# A nanobody against the Pam3 gp18 plug domain, mutation by mutation

The surface covered by this nanobody was a patch of beta strands and neighboring loops that took in the start of the target's chain. The target was a cyanophage baseplate Pam3 plug gp18 domain-containing protein from Enterobacterales, and the sequence used may be just one domain of it.

Target sequence: MMATLYRLAVSSDPYQTMKVTVGDTKYQLSLRYNPVPTGGQWLVDITDAGISKALISGYALVCGVPVLKRTRLPFWLYLYDSSGNALNPFGGSDMGSRCILYLMDRSDDSD

Starting nanobody: EVQLLESGGGEVQPGGSLRLSCAASGFTISGSLMSWYRQAPGKQREWVSTIIFRDFKFYAESVKGRFTISRDNAKNTLYLQMSSLRAEDTAVYYCAKRDILDYGSGRPPPDYWGQGTLVTVKP

A model of the two together, with the target as the first chain:
Amino acid sequence: MMATLYRLAVSSDPYQTMKVTVGDTKYQLSLRYNPVPTGGQWLVDITDAGISKALISGYALVCGVPVLKRTRLPFWLYLYDSSGNALNPFGGSDMGSRCILYLMDRSDDSD
Amino acid sequence: EVQLLESGGGEVQPGGSLRLSCAASGFTISGSLMSWYRQAPGKQREWVSTIIFRDFKFYAESVKGRFTISRDNAKNTLYLQMSSLRAEDTAVYYCAKRDILDYGSGRPPPDYWGQGTLVTVKP
Repeated sequence: MMATLYRLAVSSDPYQTMKVTVGDTKYQLSLRYNPVPTGGQWLVDITDAGISKALISGYALVCGVPVLKRTRLPFWLYLYDSSGNALNPFGGSDMGSRCILYLMDRSDDSD
Repeated sequence: EVQLLESGGGEVQPGGSLRLSCAASGFTISGSLMSWYRQAPGKQREWVSTIIFRDFKFYAESVKGRFTISRDNAKNTLYLQMSSLRAEDTAVYYCAKRDILDYGSGRPPPDYWGQGTLVTVKP
């Protein structure tokens, strides 16, 4: 069965959380912006929301490559730069506008 | 108006190769999620391969290493290069353009489909 691609509702808020259910597990995704590196960096944390267990902490969200694909999670993320230049999101309004976050549901492999 | 037209199907011996084409009109293929599906007689339609964004390619496990999805943006055409064909690959092959759903909106729709092209791998 084909993996399903979803657009996630994200914003430019430097701290934001959302919950997604993939397979039979609810995950909490937390996005945070770290302004310290030159150009800034967005990070994602993944928690198993049902047991409040941190699974991934501080994983970089970069454009143009699969994020979390090499993990055991039943999904991975893809950050798309709508300008076509694979430019990572910086502060301001990039996350949720120029940069669109997708989730690829691969839970058909997780049973 | 979105239209998809598959071609390149035919009969082939086991171990042979075919290249399927899907001519797209009404949208730009380079900015779309494009997939190949197949349906064998008496079976449900199954996913074969997907290409998205610039060059991100995915394959069903049953075809990985044997099939290659690609596209020619200048011709607005999607391809499926099939090699090492087996009898189990016999099916009608469909090109599809899929809409991306906002999370929480329900099941993804199969938005646009071609008419299909038959591939028969002789026993």

All structures and binding outcomes here were predictions, with no experiment behind them. Each trial mutated the incumbent, the best design so far, and was compared with it. Residues are numbered sequentially along each chain, without an antibody scheme, and CDR1, CDR2 and CDR3 are the nanobody's variable loops.

Trial 1. CDR2 received two mutations, T to L at position 50 and F to T at position 53. Neither old residue had contacts that could be trusted, because the calculation could not place the starting design reliably on the target. The variant ranked about the same. Its placement was also uncertain, and the starting design remained the incumbent.

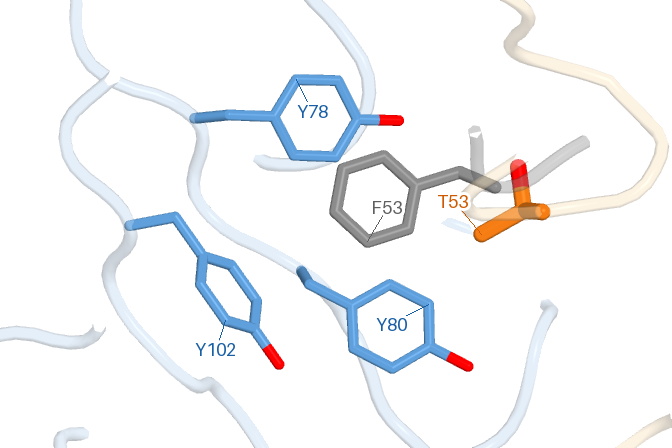
F to T at position 53 beside target Y78, Y80 and Y102, with the old side chain in gray, the new one in orange and the target's residues in blue. These views use one predicted model apiece and draw its polar contacts as dashes; only those that persist from model to model count as bonds in the text.

Trial 2. The mutations were L to Y at position 33 in CDR1 and F to L at position 56 in CDR2, again with no dependable contacts for the old residues. The pair was strongly favored by the calculation and became the incumbent. The nanobody now had a defined pose, in which Y33 lay against target M2, A3 and L5 and hydrogen-bonded to the backbone of A3, while L56 nestled against target P66, W76 and Y78. Tyrosine offers both a broad ring and a hydroxyl, and leucine may have fitted among the target's rings more easily than phenylalanine. Either mutation, or both, could have driven the gain.

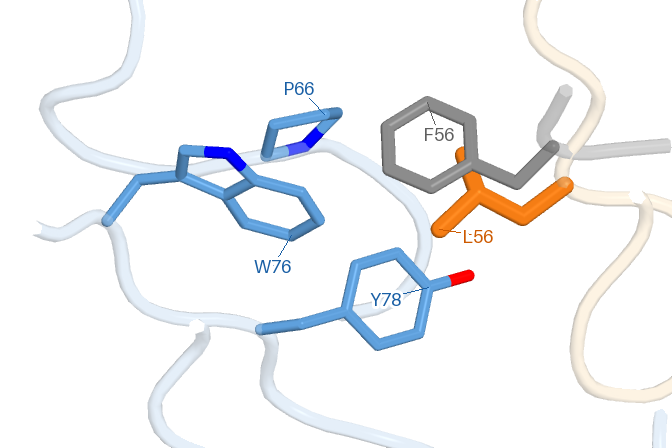
F to L at position 56, with target P66, W76 and Y78.

Trial 3. A single mutation, T to A at position 50, shortened a CDR2 residue that only grazed target M1. The variant was predicted to bind far worse and was dropped. Alanine made no consistent contact with the target, but so small a loss hardly explained the result. Threonine may have helped support the nanobody's own binding surface.

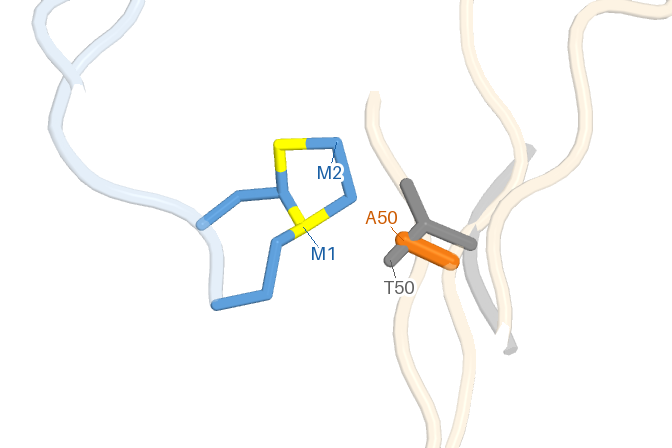
T to A at position 50, with target M1 and M2.

Trial 4. Also in CDR2, F to L at position 58 replaced a ring that rested on target K69 and W76. This design ranked far higher and became the incumbent, carrying Y33, L56 and L58. The leucine kept only the W76 contact. Elsewhere, binder Y33 reached target M104, binder R98 gained a hydrogen bond to target T4, and binder D111 gained one to the backbone of target M2, while binder W47 left target M1. The smaller side chain probably let the whole nanobody settle differently, with benefits well away from the mutation.

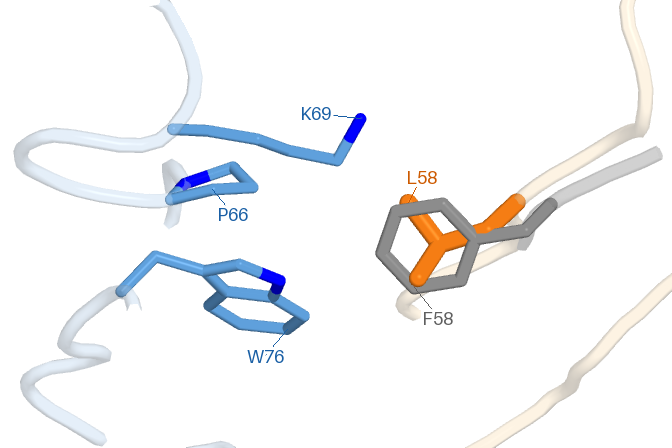
F to L at position 58, with target P66, K69 and W76.

Trial 5. CDR3 took D to N at position 102 and Y to W at position 103. The aspartate had formed a salt bridge with target R7. The tyrosine had touched target Y6, L8 and V20 and hydrogen-bonded to the backbone of T21, while its main chain paired with that of R7. Together the mutations were predicted to destabilize the complex greatly, and neither was kept. N102 merely brushed target Y6 and R7, and W103 retained the packing and main-chain pairing but touched T21 without a hydrogen bond. Binder I52 also lost target L5, and binder D111 its bond to target M2. Removing the charge, the hydroxyl or both was the likely cause.

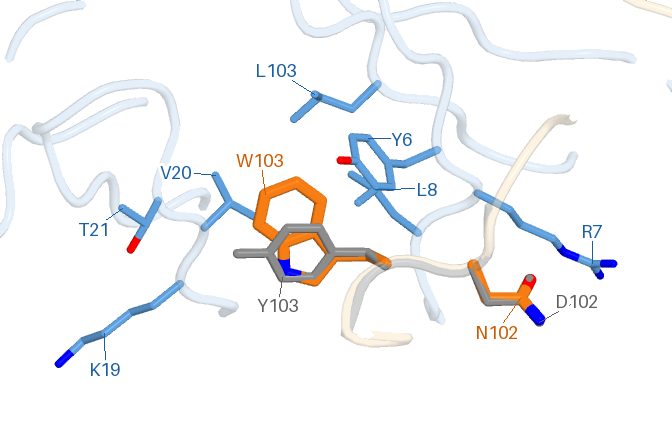
D to N at position 102 and Y to W at position 103, with target Y6, R7, L8, K19, V20, T21 and L103.

Trial 6. R to Y at position 98 came with Y to Q at position 103, both in CDR3. The arginine had lain along target M2 and hydrogen-bonded to its backbone and to T4, while the tyrosine had covered target Y6, L8 and V20. The calculation strongly disfavored the variant, and the incumbent stood. No reliable pose remained, perhaps because two separate footholds had been altered at once.

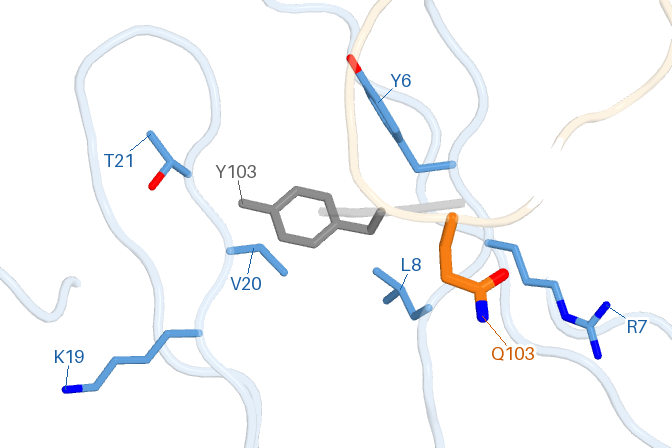
Y to Q at position 103, with target Y6, R7, L8, K19, V20 and T21.

Trial 7. Y to L at position 33 restored the starting residue, alongside D to Y at position 102. Y33 had contacted target M2, A3, L5 and M104, and D102 had paired with target R7. The result ranked far lower and was set aside. Leucine reached only target L5, while the new tyrosine touched target R7 and A9 and hydrogen-bonded to R7. Binder I100 gained target Y6, but binder I52 and A96 lost their packing, and binder L101 lost its backbone bond to target L5. The losses suggested a role for the ring at 33, though the missing salt bridge could also have been responsible.

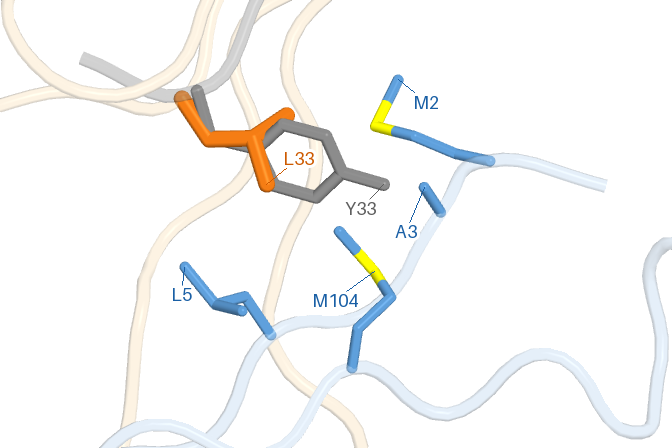
Y to L at position 33, with target M2, A3, L5 and M104.

Trial 8. F to V at position 53 and L to W at position 56 redistributed bulk within CDR2. F53 had sat among target L5, Y78, Y80 and Y102, and L56 against target P66, W76 and Y78. Predicted binding was far worse, so the incumbent stayed. The variant could not be placed with confidence. Valine may have been too small for the tyrosine cluster, or tryptophan too large for its site.

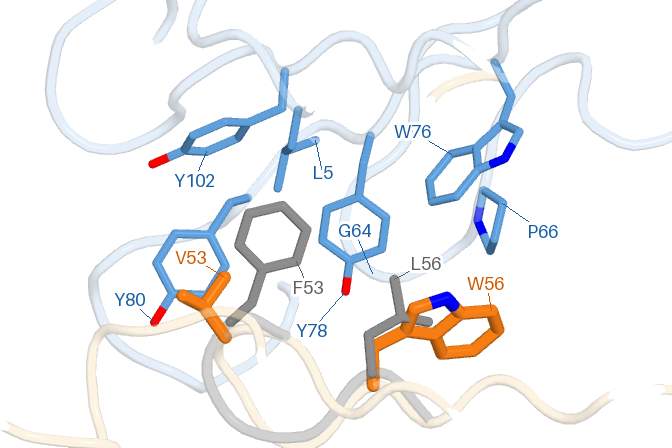
F to V at position 53 and L to W at position 56, overlaid on the incumbent's pose, with target L5, G64, P66, W76, Y78, Y80 and Y102.

Trial 9. I to W at position 100 enlarged a CDR3 side chain that leaned on target L5 and Y102. It was heavily disfavored by the calculation and discarded. Tryptophan kept both partners and added target R7, but binder D111 lost its hold on target M2. The bulky ring may have shifted the loop, gaining a local contact at the expense of the wider fit.

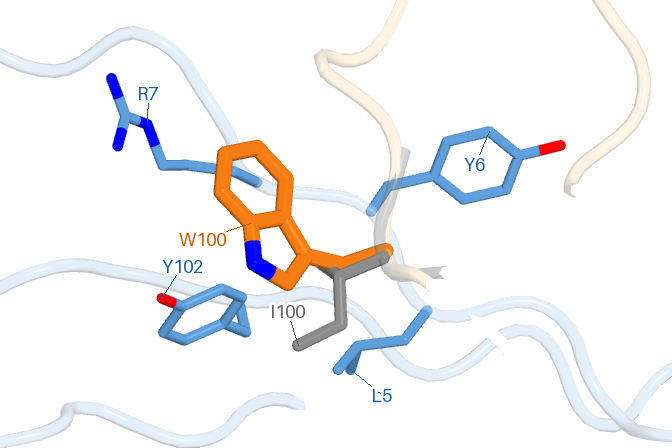
I to W at position 100, with target L5, Y6, R7 and Y102.

Trial 10. R to I at position 98 changed only the arginine that hydrogen-bonded to target M2 and T4. The mutation was predicted to destabilize the complex sharply and was not kept. Isoleucine still touched M2 but made neither bond, and binder Y33, I52 and A96 lost their packing against target A3, L5 and M2, respectively. Arginine's long reach and polar tip probably helped hold the target's N-terminal segment against the nanobody.

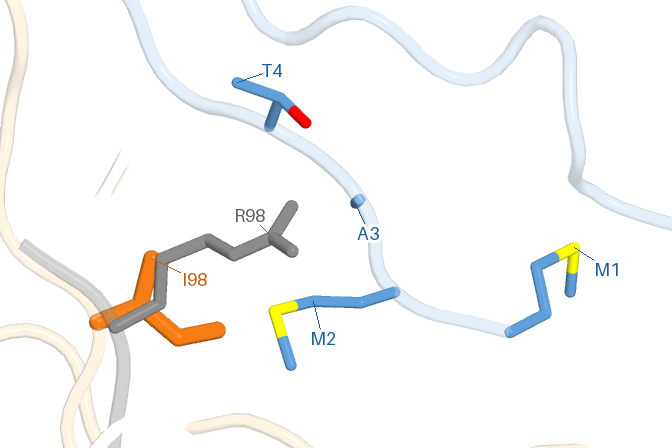
R to I at position 98, with target M1, M2, A3 and T4.

Trial 11. R to V at position 98 was combined with D to M at position 111. Both old CDR3 residues had touched target M2 and hydrogen-bonded to its backbone. The design ranked far lower, leaving the incumbent in place. Neither replacement held a lasting contact, binder Y33 and A96 lost packing against target A3 and M2, and binder L101 lost its backbone bond to target L5. Nonpolar side chains seemed poorly suited to this stretch of exposed backbone.

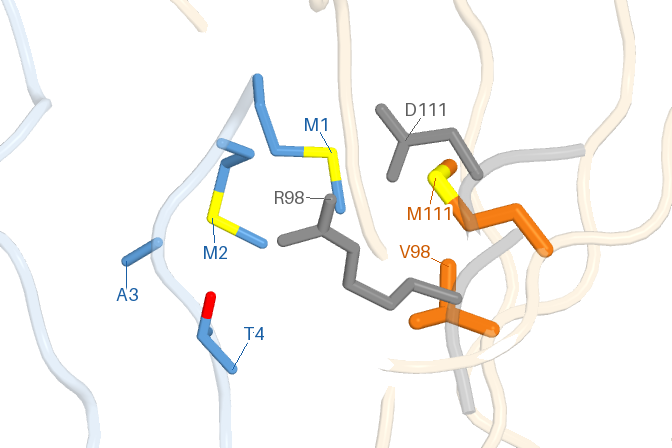
R to V at position 98 and D to M at position 111, with target M1, M2, A3 and T4.

Trial 12. The CDR3 mutations were I to F at position 100 and P to S at position 109. Isoleucine had met target L5 and Y102, and proline had rested on target T4. The variant was predicted to bind far worse and was dropped. It had no trustworthy pose from which to read contacts. Crowding at 100 would fit the earlier tryptophan result, but losing the rigid proline could also have loosened the loop.

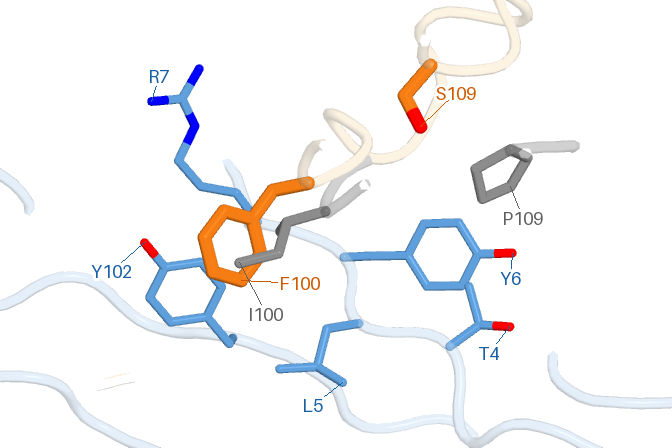
I to F at position 100 and P to S at position 109, with target T4, L5, Y6, R7 and Y102.

Trial 13. R to G at position 54 removed a CDR2 side chain that touched target G84, and D to S at position 111 shortened one that bonded to the backbone of target M2. The calculation disfavored the pair, and the incumbent held. Glycine only skimmed target Y80, as serine did M2. Binder L58 and R98 gained packing against target K69 and T4, but binder I52 lost target L5, and binder L101 lost its bond to L5 and its contact with target Y6. Those losses apparently outweighed the gains, though neither mutation could be singled out.

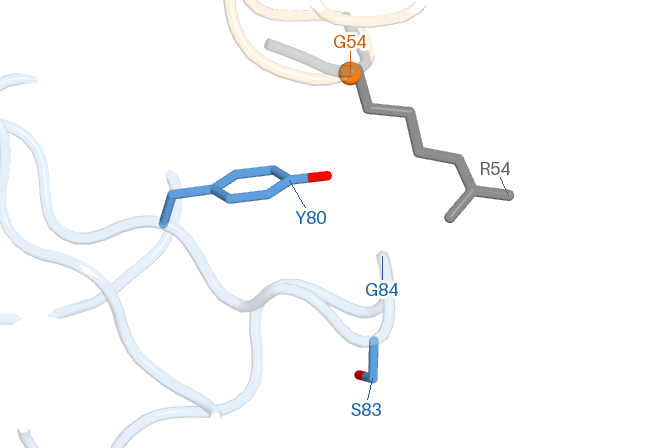
R to G at position 54, with target Y80, S83 and G84.

Trial 14. L to F at position 101 altered a CDR3 residue whose side chain touched target Y6 and whose backbone hydrogen-bonded to the backbones of target L5 and R7. The ranking was essentially unchanged, and leucine stayed. Phenylalanine preserved these interactions and added contact with target T4. The position probably worked mainly through strand-like backbone pairing, which either residue could supply.

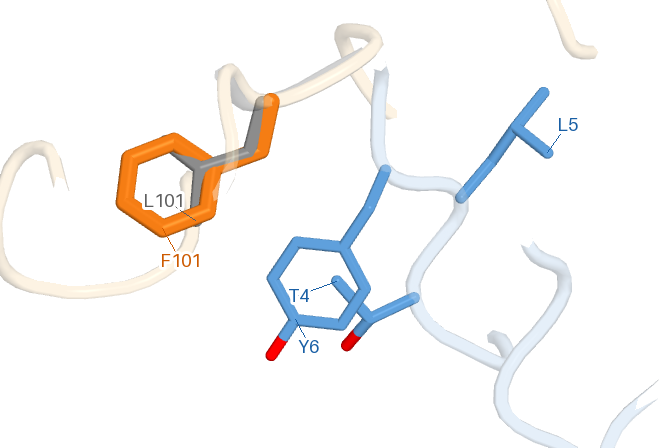
L to F at position 101, with target T4, L5 and Y6.

Trial 15. D to Q at position 102 replaced the salt-bridge partner of target R7, with no accompanying mutation. The variant ranked far lower and was set aside. Glutamine lay against R7 without the charge pairing, and binder D111 lost contact with target M2. Together with the asparagine and tyrosine variants, this suggested that a neutral polar group could not stand in for the negative charge.

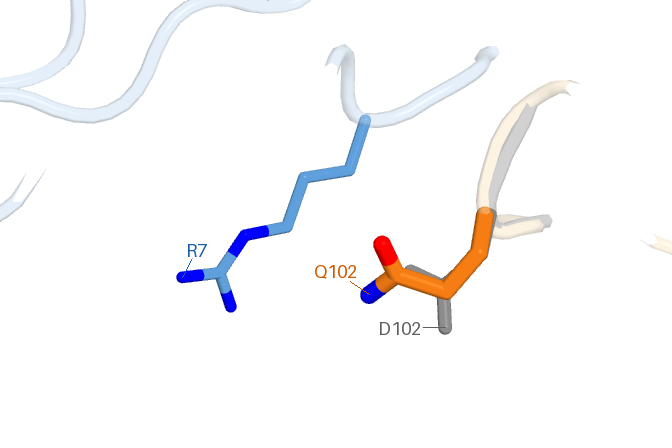
D to Q at position 102, with target R7.

Trial 16. K to E at position 97 reversed a CDR3 charge in faint contact with target M2, and Y to W at position 103 enlarged the ring lying on target Y6, L8 and V20. The combination was predicted to destabilize the complex greatly and was not carried forward. Glutamate's contact with M2 was similarly faint, and tryptophan again touched target T21 without hydrogen-bonding to it. That missing bond was a plausible cause in both tryptophan variants, but position 103 never changed alone, and the charge reversal may have disturbed the loop's base.

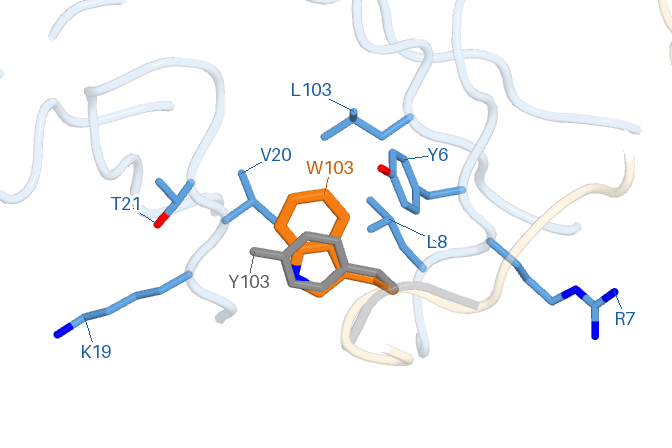
Y to W at position 103, with target Y6, R7, L8, K19, V20 and T21.

Trial 17. R to F at position 98 and D to V at position 111 replaced the residues that hydrogen-bonded to the backbone of target M2. The variant was predicted to bind worse, and the incumbent remained. Phenylalanine lightly touched target M2 and A3, and valine found no stable partner. Binder W47 regained target M1, while binder Y33, I52 and A96 lost packing against target A3, L5 and M2. Lost hydrogen bonds were again the likely cost, although the contacts did not explain why it was milder than with isoleucine at 98 alone.

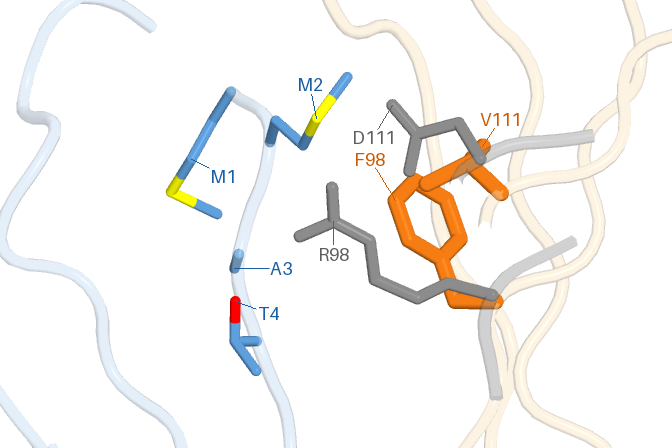
R to F at position 98 and D to V at position 111, with target M1, M2, A3 and T4.

The best design overall came from trial 4. It carried L to Y at position 33, F to L at position 56 and F to L at position 58, ranked far higher than the start, and had a confidently predicted interface.

Final nanobody: EVQLLESGGGEVQPGGSLRLSCAASGFTISGSYMSWYRQAPGKQREWVSTIIFRDLKLYAESVKGRFTISRDNAKNTLYLQMSSLRAEDTAVYYCAKRDILDYGSGRPPPDYWGQGTLVTVKP

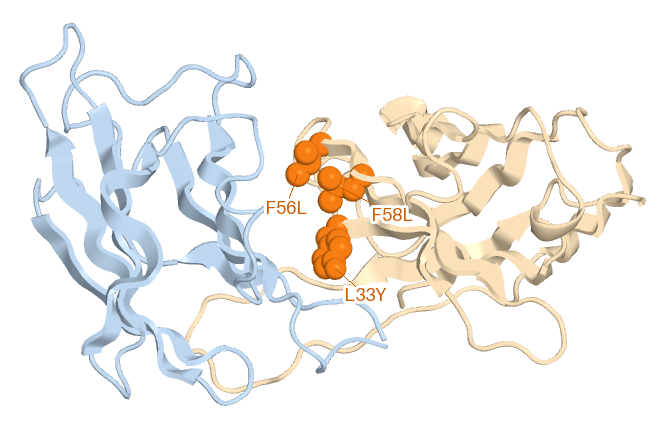
The whole final complex, with the target in pale blue, the binder in pale orange and the side chains that differ from the start as orange spheres.

The predictions favored a binder that followed the target's N-terminal segment and first strand and matched their polar groups. That meant tyrosine at binder position 33 for packing and a bond to target A3, arginine at 98 and aspartate at 111 for the backbone of target M2, and aspartate at 102 opposite target R7. Binder position 101 supplied backbone pairing with either leucine or phenylalanine, and tyrosine at 103 combined ring packing with a bond to target T21. Among the polar residues, the evidence was firmest for 98 and 102, which were each mutated alone.

On the neighboring hydrophobic surface, the predictions favored moderately sized side chains: leucine at binder positions 56 and 58 around target W76, and isoleucine at 100 against target L5. Phenylalanine at 53 occupied the target's tyrosine cluster, although 53 and 56 were only changed in pairs. The changes to avoid, by these calculations, were aromatic bulk at 58, 100 and probably 56, hydrophobic replacements at 98, a neutral residue at 102, and alanine in place of threonine at 50.